A nanobody against the nucleotidase CysQ

The target is CysQ from Hyphomicrobiales, a 3'(2'),5'-bisphosphate nucleotidase, and the sequence used may be one domain of the protein. The site combines an acidic helical face, nearby hydrophobic side chains, several loops and the end of the chain. The binder is a nanobody of 122 residues.

Target sequence: MQVRPQPKTGLTVIASRSHMSDETRDLIAGLPVERLVSAGSSLKFCRLAAGDADLYPRLGRTMEWDTAAGDAVLRAAGGSVETLDGAPLAYGKRNQSHDSDFANPYFIAAGDPKILPRIR

Starting nanobody: QVQLQESGGGLVQPGGSLRLSCSASGSIVLFHSAGWYRQALGKQRELVANIRTFGKTKYIDSVKGRFTISRDNAKNMVYLQMNSLKPEDTAVYFCNAKRKLSPSPSSVPEYWGQGTQVTVSS

All structures and binding outcomes here are computed predictions, not measurements. Residues are numbered sequentially along each chain, not by an antibody scheme. Every mutation is in the nanobody, and each mutant is made from, and compared with, the best design so far.

The first mutant combines p.Thr53Lys in CDR2 with p.Leu101Phe in CDR3. Thr53 rests against target Asp22 and Asp26, while Leu101 forms a backbone-to-backbone hydrogen bond with target Tyr106. Computed binding goes down sharply, and the starting design stays. The mutant cannot be placed reliably on the target. Either larger side chain may crowd the interface, but their effects cannot be separated.

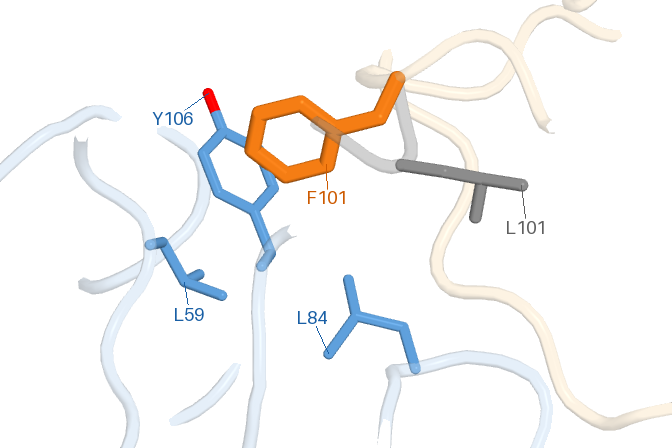
The p.Leu101Phe mutation, laid onto the earlier pose near target Leu59, Leu84 and Tyr106, with the old side chain gray, the new one orange and target residues blue. In every panel, a dashed line is a polar contact in that particular model; a bond that most other predictions lack is treated as absent in the text.

The next mutant, p.Leu101Thr, changes only the residue whose backbone pairs with target Tyr106. Computed binding holds about steady, and the mutation is not kept. Threonine makes the same hydrogen bond, while nanobody Pro103 and Ser107 settle against target Pro105 and His98, respectively. A main-chain bond needs no particular side chain, which probably explains the tolerance.

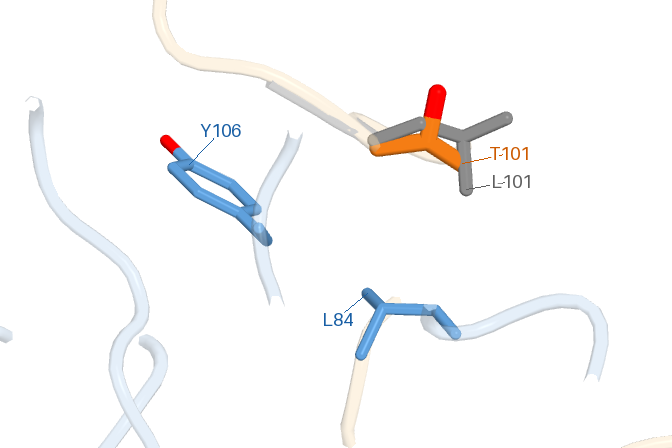
The p.Leu101Thr mutation beside target Leu84 and Tyr106.

Further along CDR3, p.Ser107His replaces a serine that only grazes target His98. Computed binding goes up, making this the best design so far. The new histidine packs against His98, although nanobody Ser106 loses a hydrogen bond to that residue's backbone. The ring probably fills space that serine leaves open.

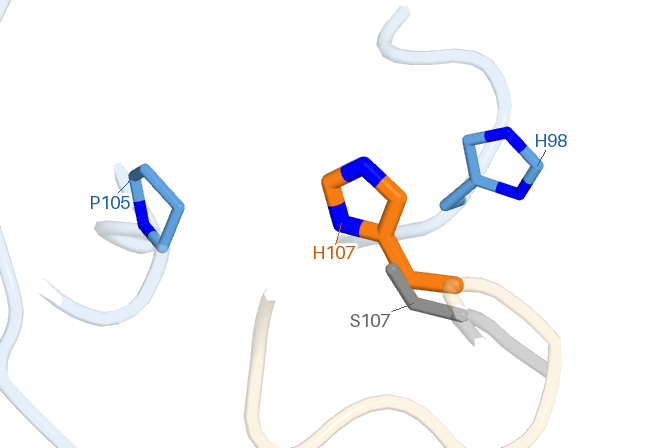
The p.Ser107His mutation with target His98 and Pro105.

One mutant pairs p.Ile28Val in CDR1 with p.Ser104Val in CDR3. Ile28 has no lasting target contact, whereas Ser104 hydrogen-bonds to the backbone of target His98. Computed binding goes down, and both mutations are dropped. Val28 likewise stays clear of the target. Val104 lies against target His98 and Asp99 but has no hydroxyl to offer, and nanobody Ser106 loses its hydrogen bonds to His98 too. The loss of this polar network is the likelier cause, though neither mutation is tested alone.

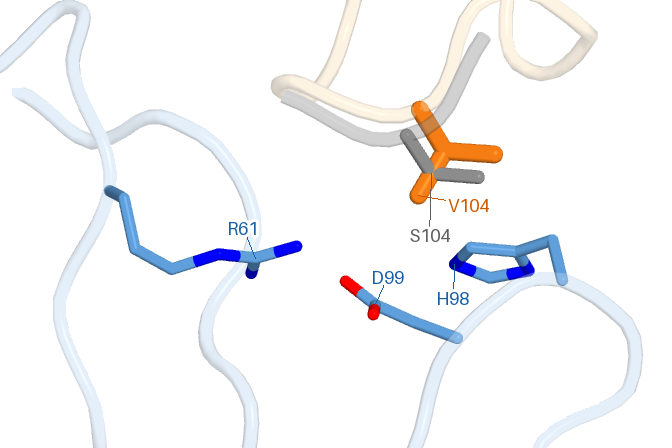
The p.Ser104Val mutation among target Arg61, His98 and Asp99.

In p.Arg99Tyr, an aromatic ring replaces a CDR3 arginine that lightly brushes target Leu84. Computed binding goes down, so arginine stays. The tyrosine finds no stable partner, and nanobody Ser106 loses a hydrogen bond to target His98. Removing a positive charge near target Asp85 may matter, as may a disturbance of the loop.

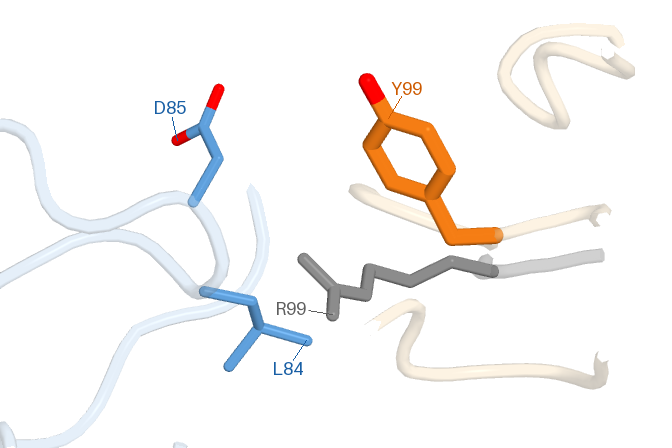
The p.Arg99Tyr mutation near target Leu84 and Asp85.

The mutations p.Val29Leu in CDR1 and p.Pro109Arg in CDR3 come together. Val29 touches target Leu27, and Pro109 makes no consistent contact. With the pair, computed binding goes up, and both are carried forward. Leu29 reaches target Gly30 and Leu31 as well as Leu27, and Arg109 forms a salt bridge with target Asp85. Nanobody Ser27, Leu30 and Arg99 also gain packing, against target Ile119, Ile108 and Leu84, respectively. Fuller hydrophobic contact and a new charge pair could each contribute.

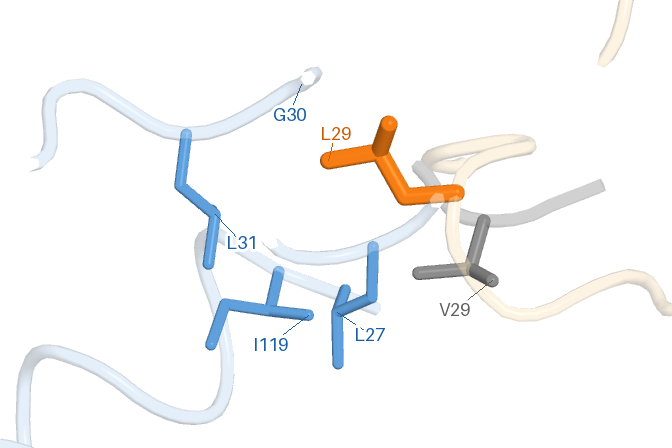
The p.Val29Leu mutation with target Leu27, Gly30, Leu31 and Ile119.

A triple mutant carries p.Gly26Asp and p.Ser27Met in CDR1, plus p.Arg99Trp. Gly26 skims target Arg120, and Ser27 packs against target Ile119 and Arg120 and hydrogen-bonds to both their backbones. Arg99 now lies on target Leu84 and forms a salt bridge with Asp85. Computed binding goes down, and none of the three is kept. Asp26 and Met27 make only glancing contact with the end of the target chain, while Trp99 touches Leu84 and Asp85 without pairing charges. The lost polar bonds plausibly outweigh what the added bulk offers.

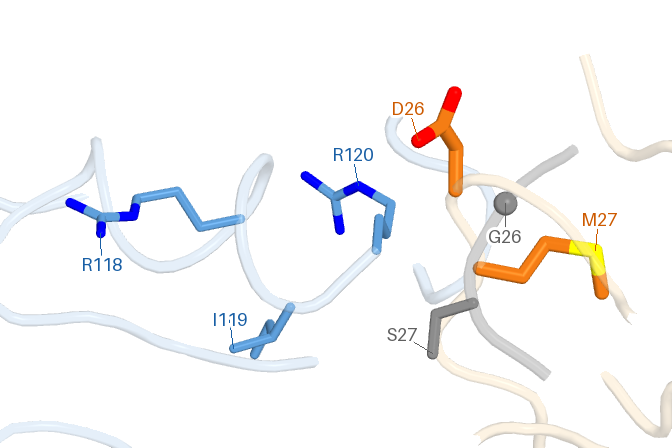
The p.Ser27Met and p.Gly26Asp mutations beside target Arg118, Ile119 and Arg120.

Another mutant changes all three CDRs, with p.Leu29Val, p.Phe54Tyr and p.Leu101Gly. Leu29 spans target Leu27, Gly30 and Leu31, and Phe54 lies on target Asp22 and Arg25. Leu101 touches target Asp85 besides pairing with Tyr106. The combination sends computed binding down and is set aside. Val29 reaches only Gly30, and Gly101 keeps its backbone bond but leaves Asp85, as neighboring CDR3 contacts rearrange. Tyr54 retains the ring's contacts and adds a backbone hydrogen bond to target Asp26. Thinner packing at 29 or a more flexible CDR3 may be responsible.

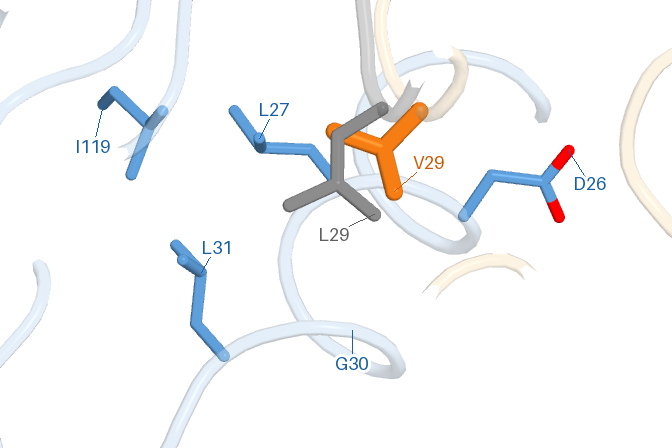
The p.Leu29Val mutation with target Asp26, Leu27, Gly30, Leu31 and Ile119.

Next come p.Thr53Asn and p.Ser102Asp. Thr53 contacts target Asp22, Glu23 and Asp26, while Ser102, in CDR3, hydrogen-bonds to target Asp99 and rests on Pro105. Computed binding goes down, leaving the best design so far unchanged. Asn53 touches only Asp22. Asp102 still meets Pro105, but sets a negative charge beside Asp99. Trading a hydrogen bond for repulsion is a likely cost, perhaps compounded by reduced contact at 53.

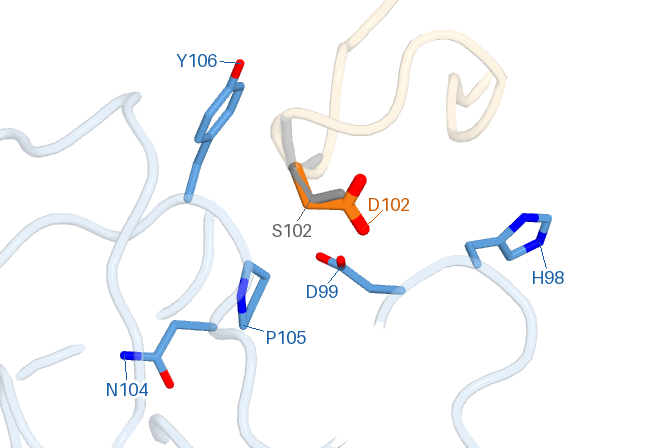
The p.Ser102Asp mutation among target His98, Asp99, Asn104, Pro105 and Tyr106.

The single mutation p.Leu30Gln alters a CDR1 leucine nestled among target Leu27, Leu84, Ile108 and Arg120. Here computed binding goes down, and leucine is retained. Glutamine leaves that cluster and just reaches target Asp26, while nanobody Leu29 slips off target Gly30 and Leu31. A polar amide seems poorly suited to the largely hydrophobic space that leucine occupies in this pose.

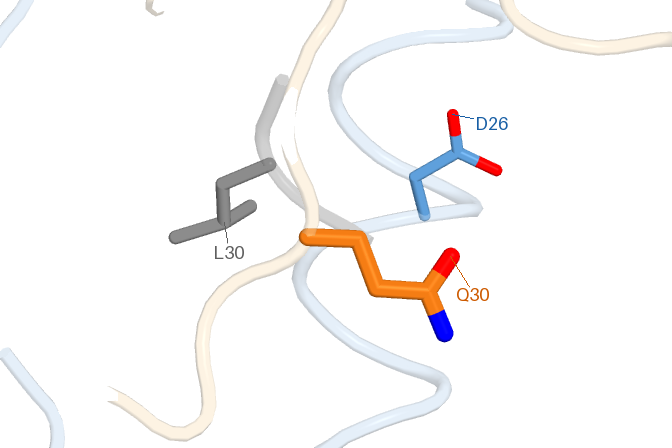
The p.Leu30Gln mutation near target Asp26, with the old binder laid onto the new pose.

The mutation p.Ser102Asp returns, now with p.Arg99Gln. Ser102 is the hydrogen-bond partner of target Asp99, and Arg99 contacts target Leu84 and pairs with Asp85. Computed binding goes down steeply, and the mutant is discarded. Gln99 holds no steady contact, and Asp102 again sits close to Asp99, despite gaining a hydrogen bond to target His98. Some CDR1 contacts also disappear. Both mutations make the nanobody more negative opposite acidic residues, which may explain the size of the fall.

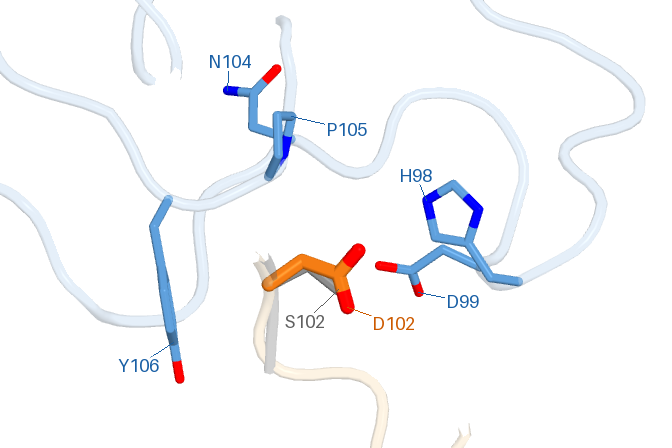
The p.Ser102Asp mutation in this mutant, with target His98, Asp99, Asn104, Pro105 and Tyr106.

A further mutant brings together p.Leu29Val, p.His107Asn and p.Arg109Ser. The original residues contact, respectively, the target patch of Leu27, Gly30 and Leu31, the target's His98, and its Asp85. Computed binding goes down, so all three stay as they were. Val29 keeps only Leu27, and Ser109 hardly reaches Asp85. Asn107 still packs on His98 and adds a hydrogen bond to target Asp99, which suggests that the cost lies more in the lost packing and salt bridge.

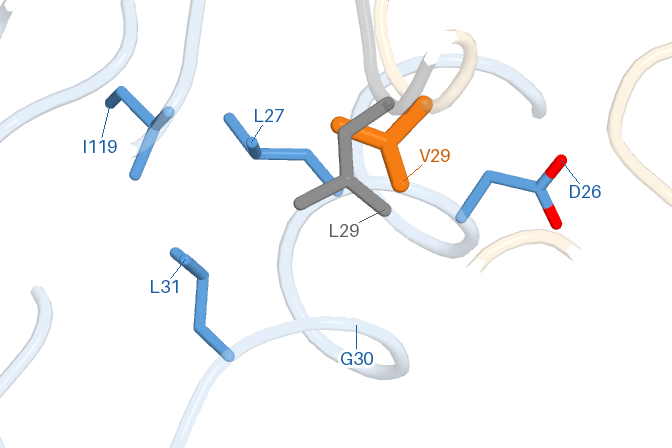
The p.Leu29Val mutation in this mutant, near target Asp26, Leu27, Gly30, Leu31 and Ile119.

Within CDR1, p.Ser27Met is combined with p.Leu30Lys. Ser27 binds the backbone of target Ile119 and Arg120, and Leu30 fills the cluster around target Leu27, Leu84 and Ile108. Computed binding is essentially unchanged, and the pair is not adopted. The pose shifts, however. Met27 has no stable contact, Lys30 hydrogen-bonds to the backbone of target Gly30, and nanobody Phe31 takes over from Leu29 on target Leu27, Gly30 and Leu31. This substitute packing may offset the losses, so Ser27 and Leu30 appear to matter for one pose without being indispensable.

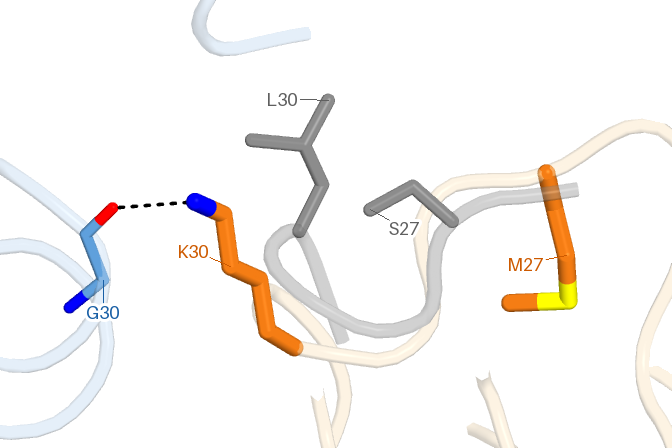
The p.Leu30Lys and p.Ser27Met mutations with target Gly30, the old binder laid onto the new pose.

Two CDR2 mutations, p.Thr53Ser and p.Phe54Gly, accompany p.Lys100Arg in CDR3. Thr53 touches target Asp22, Glu23 and Asp26, Phe54 lies on target Asp22 and Arg25, and Lys100 leans on target Tyr106. Computed binding goes up, and this becomes the best design so far. Ser53 keeps Asp22 and Glu23, and the Gly54 backbone hydrogen-bonds to Asp26. Arg100 makes only faint contact with target Glu23, Leu84 and Tyr106, and nanobody Ser102 loses its bond to target Asp99. A trimmer CDR2 may sit more easily on the acidic helix, but Tyr54 made a similar backbone bond, and no single mutation can be credited.

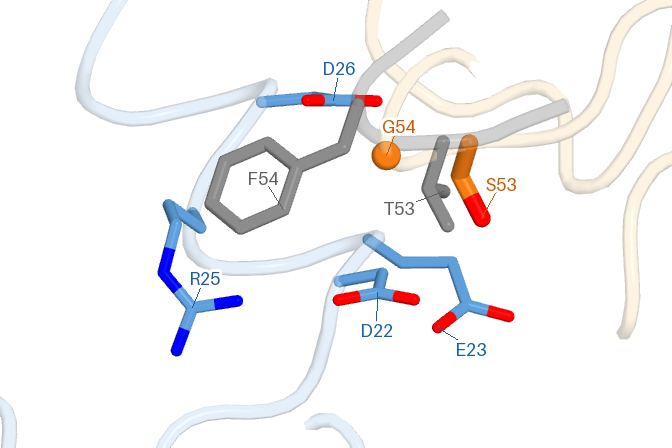
The p.Thr53Ser and p.Phe54Gly mutations beside target Asp22, Glu23, Arg25 and Asp26.

The mutations p.Ala34Leu in CDR1 and p.Gly55Ser in CDR2 change two residues without steady target contacts. Computed binding goes up, and both are kept. Leu34 remains away from the target, and Ser55 barely meets target Asp26. Elsewhere, nanobody Lys56 gains a salt bridge to target Asp22, and Leu30 and Arg100 pack against target Arg120 and Tyr106, respectively, while nanobody His32 loses a hydrogen bond to target Glu23. The mutated residues' own contacts do not explain the gain, which may come from loop positioning.

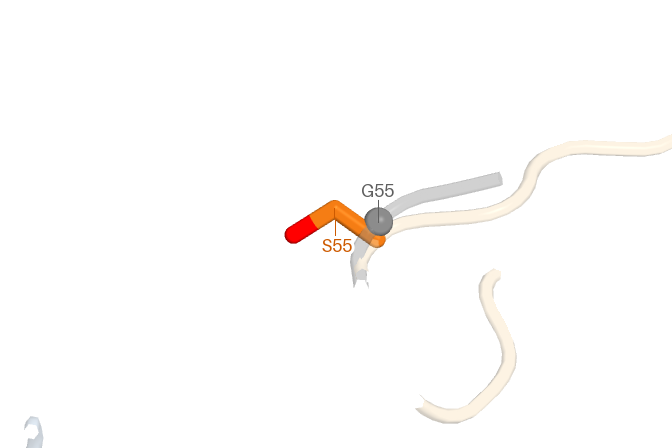
The p.Gly55Ser mutation, with no target residue close enough to be drawn.

This mutant is the best design overall, carrying p.Val29Leu, p.Ala34Leu, p.Thr53Ser, p.Phe54Gly, p.Gly55Ser, p.Lys100Arg, p.Ser107His and p.Pro109Arg. Its computed binding is far above that of the start, and its interface is predicted with confidence. In that model Arg100 forms a salt bridge with target Glu23, and Ser102 again bonds to target Asp99.

Final nanobody: QVQLQESGGGLVQPGGSLRLSCSASGSILLFHSLGWYRQALGKQRELVANIRSGSKTKYIDSVKGRFTISRDNAKNMVYLQMNSLKPEDTAVYFCNAKRRLSPSPSHVREYWGQGTQVTVSS

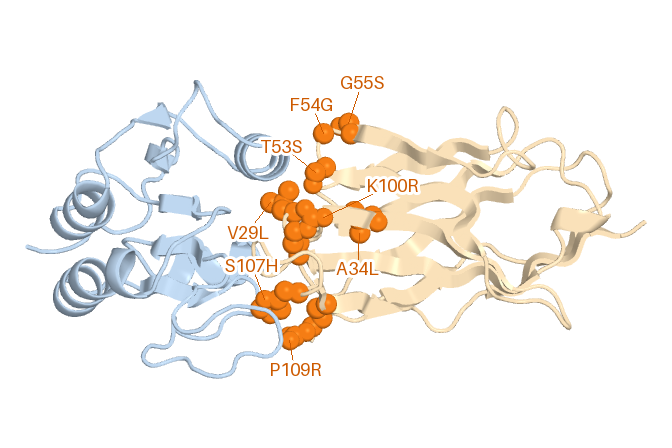
The whole final complex, with the target pale blue, the binder pale orange and side chains that differ from the start shown as orange spheres.

The predictions favor a binder that meets each part of this site in kind. In the final pose, leucines at nanobody positions 29 and 30 cover the hydrophobic patch of target Leu27, Leu31, Leu84 and Ile108, while Ser27 holds the backbone at the chain's end. Small residues at 53 and 54 fit the acidic helix, and positive charges at 56, 99, 100 and 109 pair with target Asp22, Glu23 and Asp85. In CDR3, the backbone at 101 pairs with target Tyr106, serines at 102, 104 and 106 hydrogen-bond to target Asp99 and His98, and histidine at 107 packs on His98. The predictions disfavor glutamine at 30 and the loss of arginine at 99. On evidence from combined mutations only, they also argue against aspartate at 102, valine at 29 or 104, and added bulk at 53 and 101 together.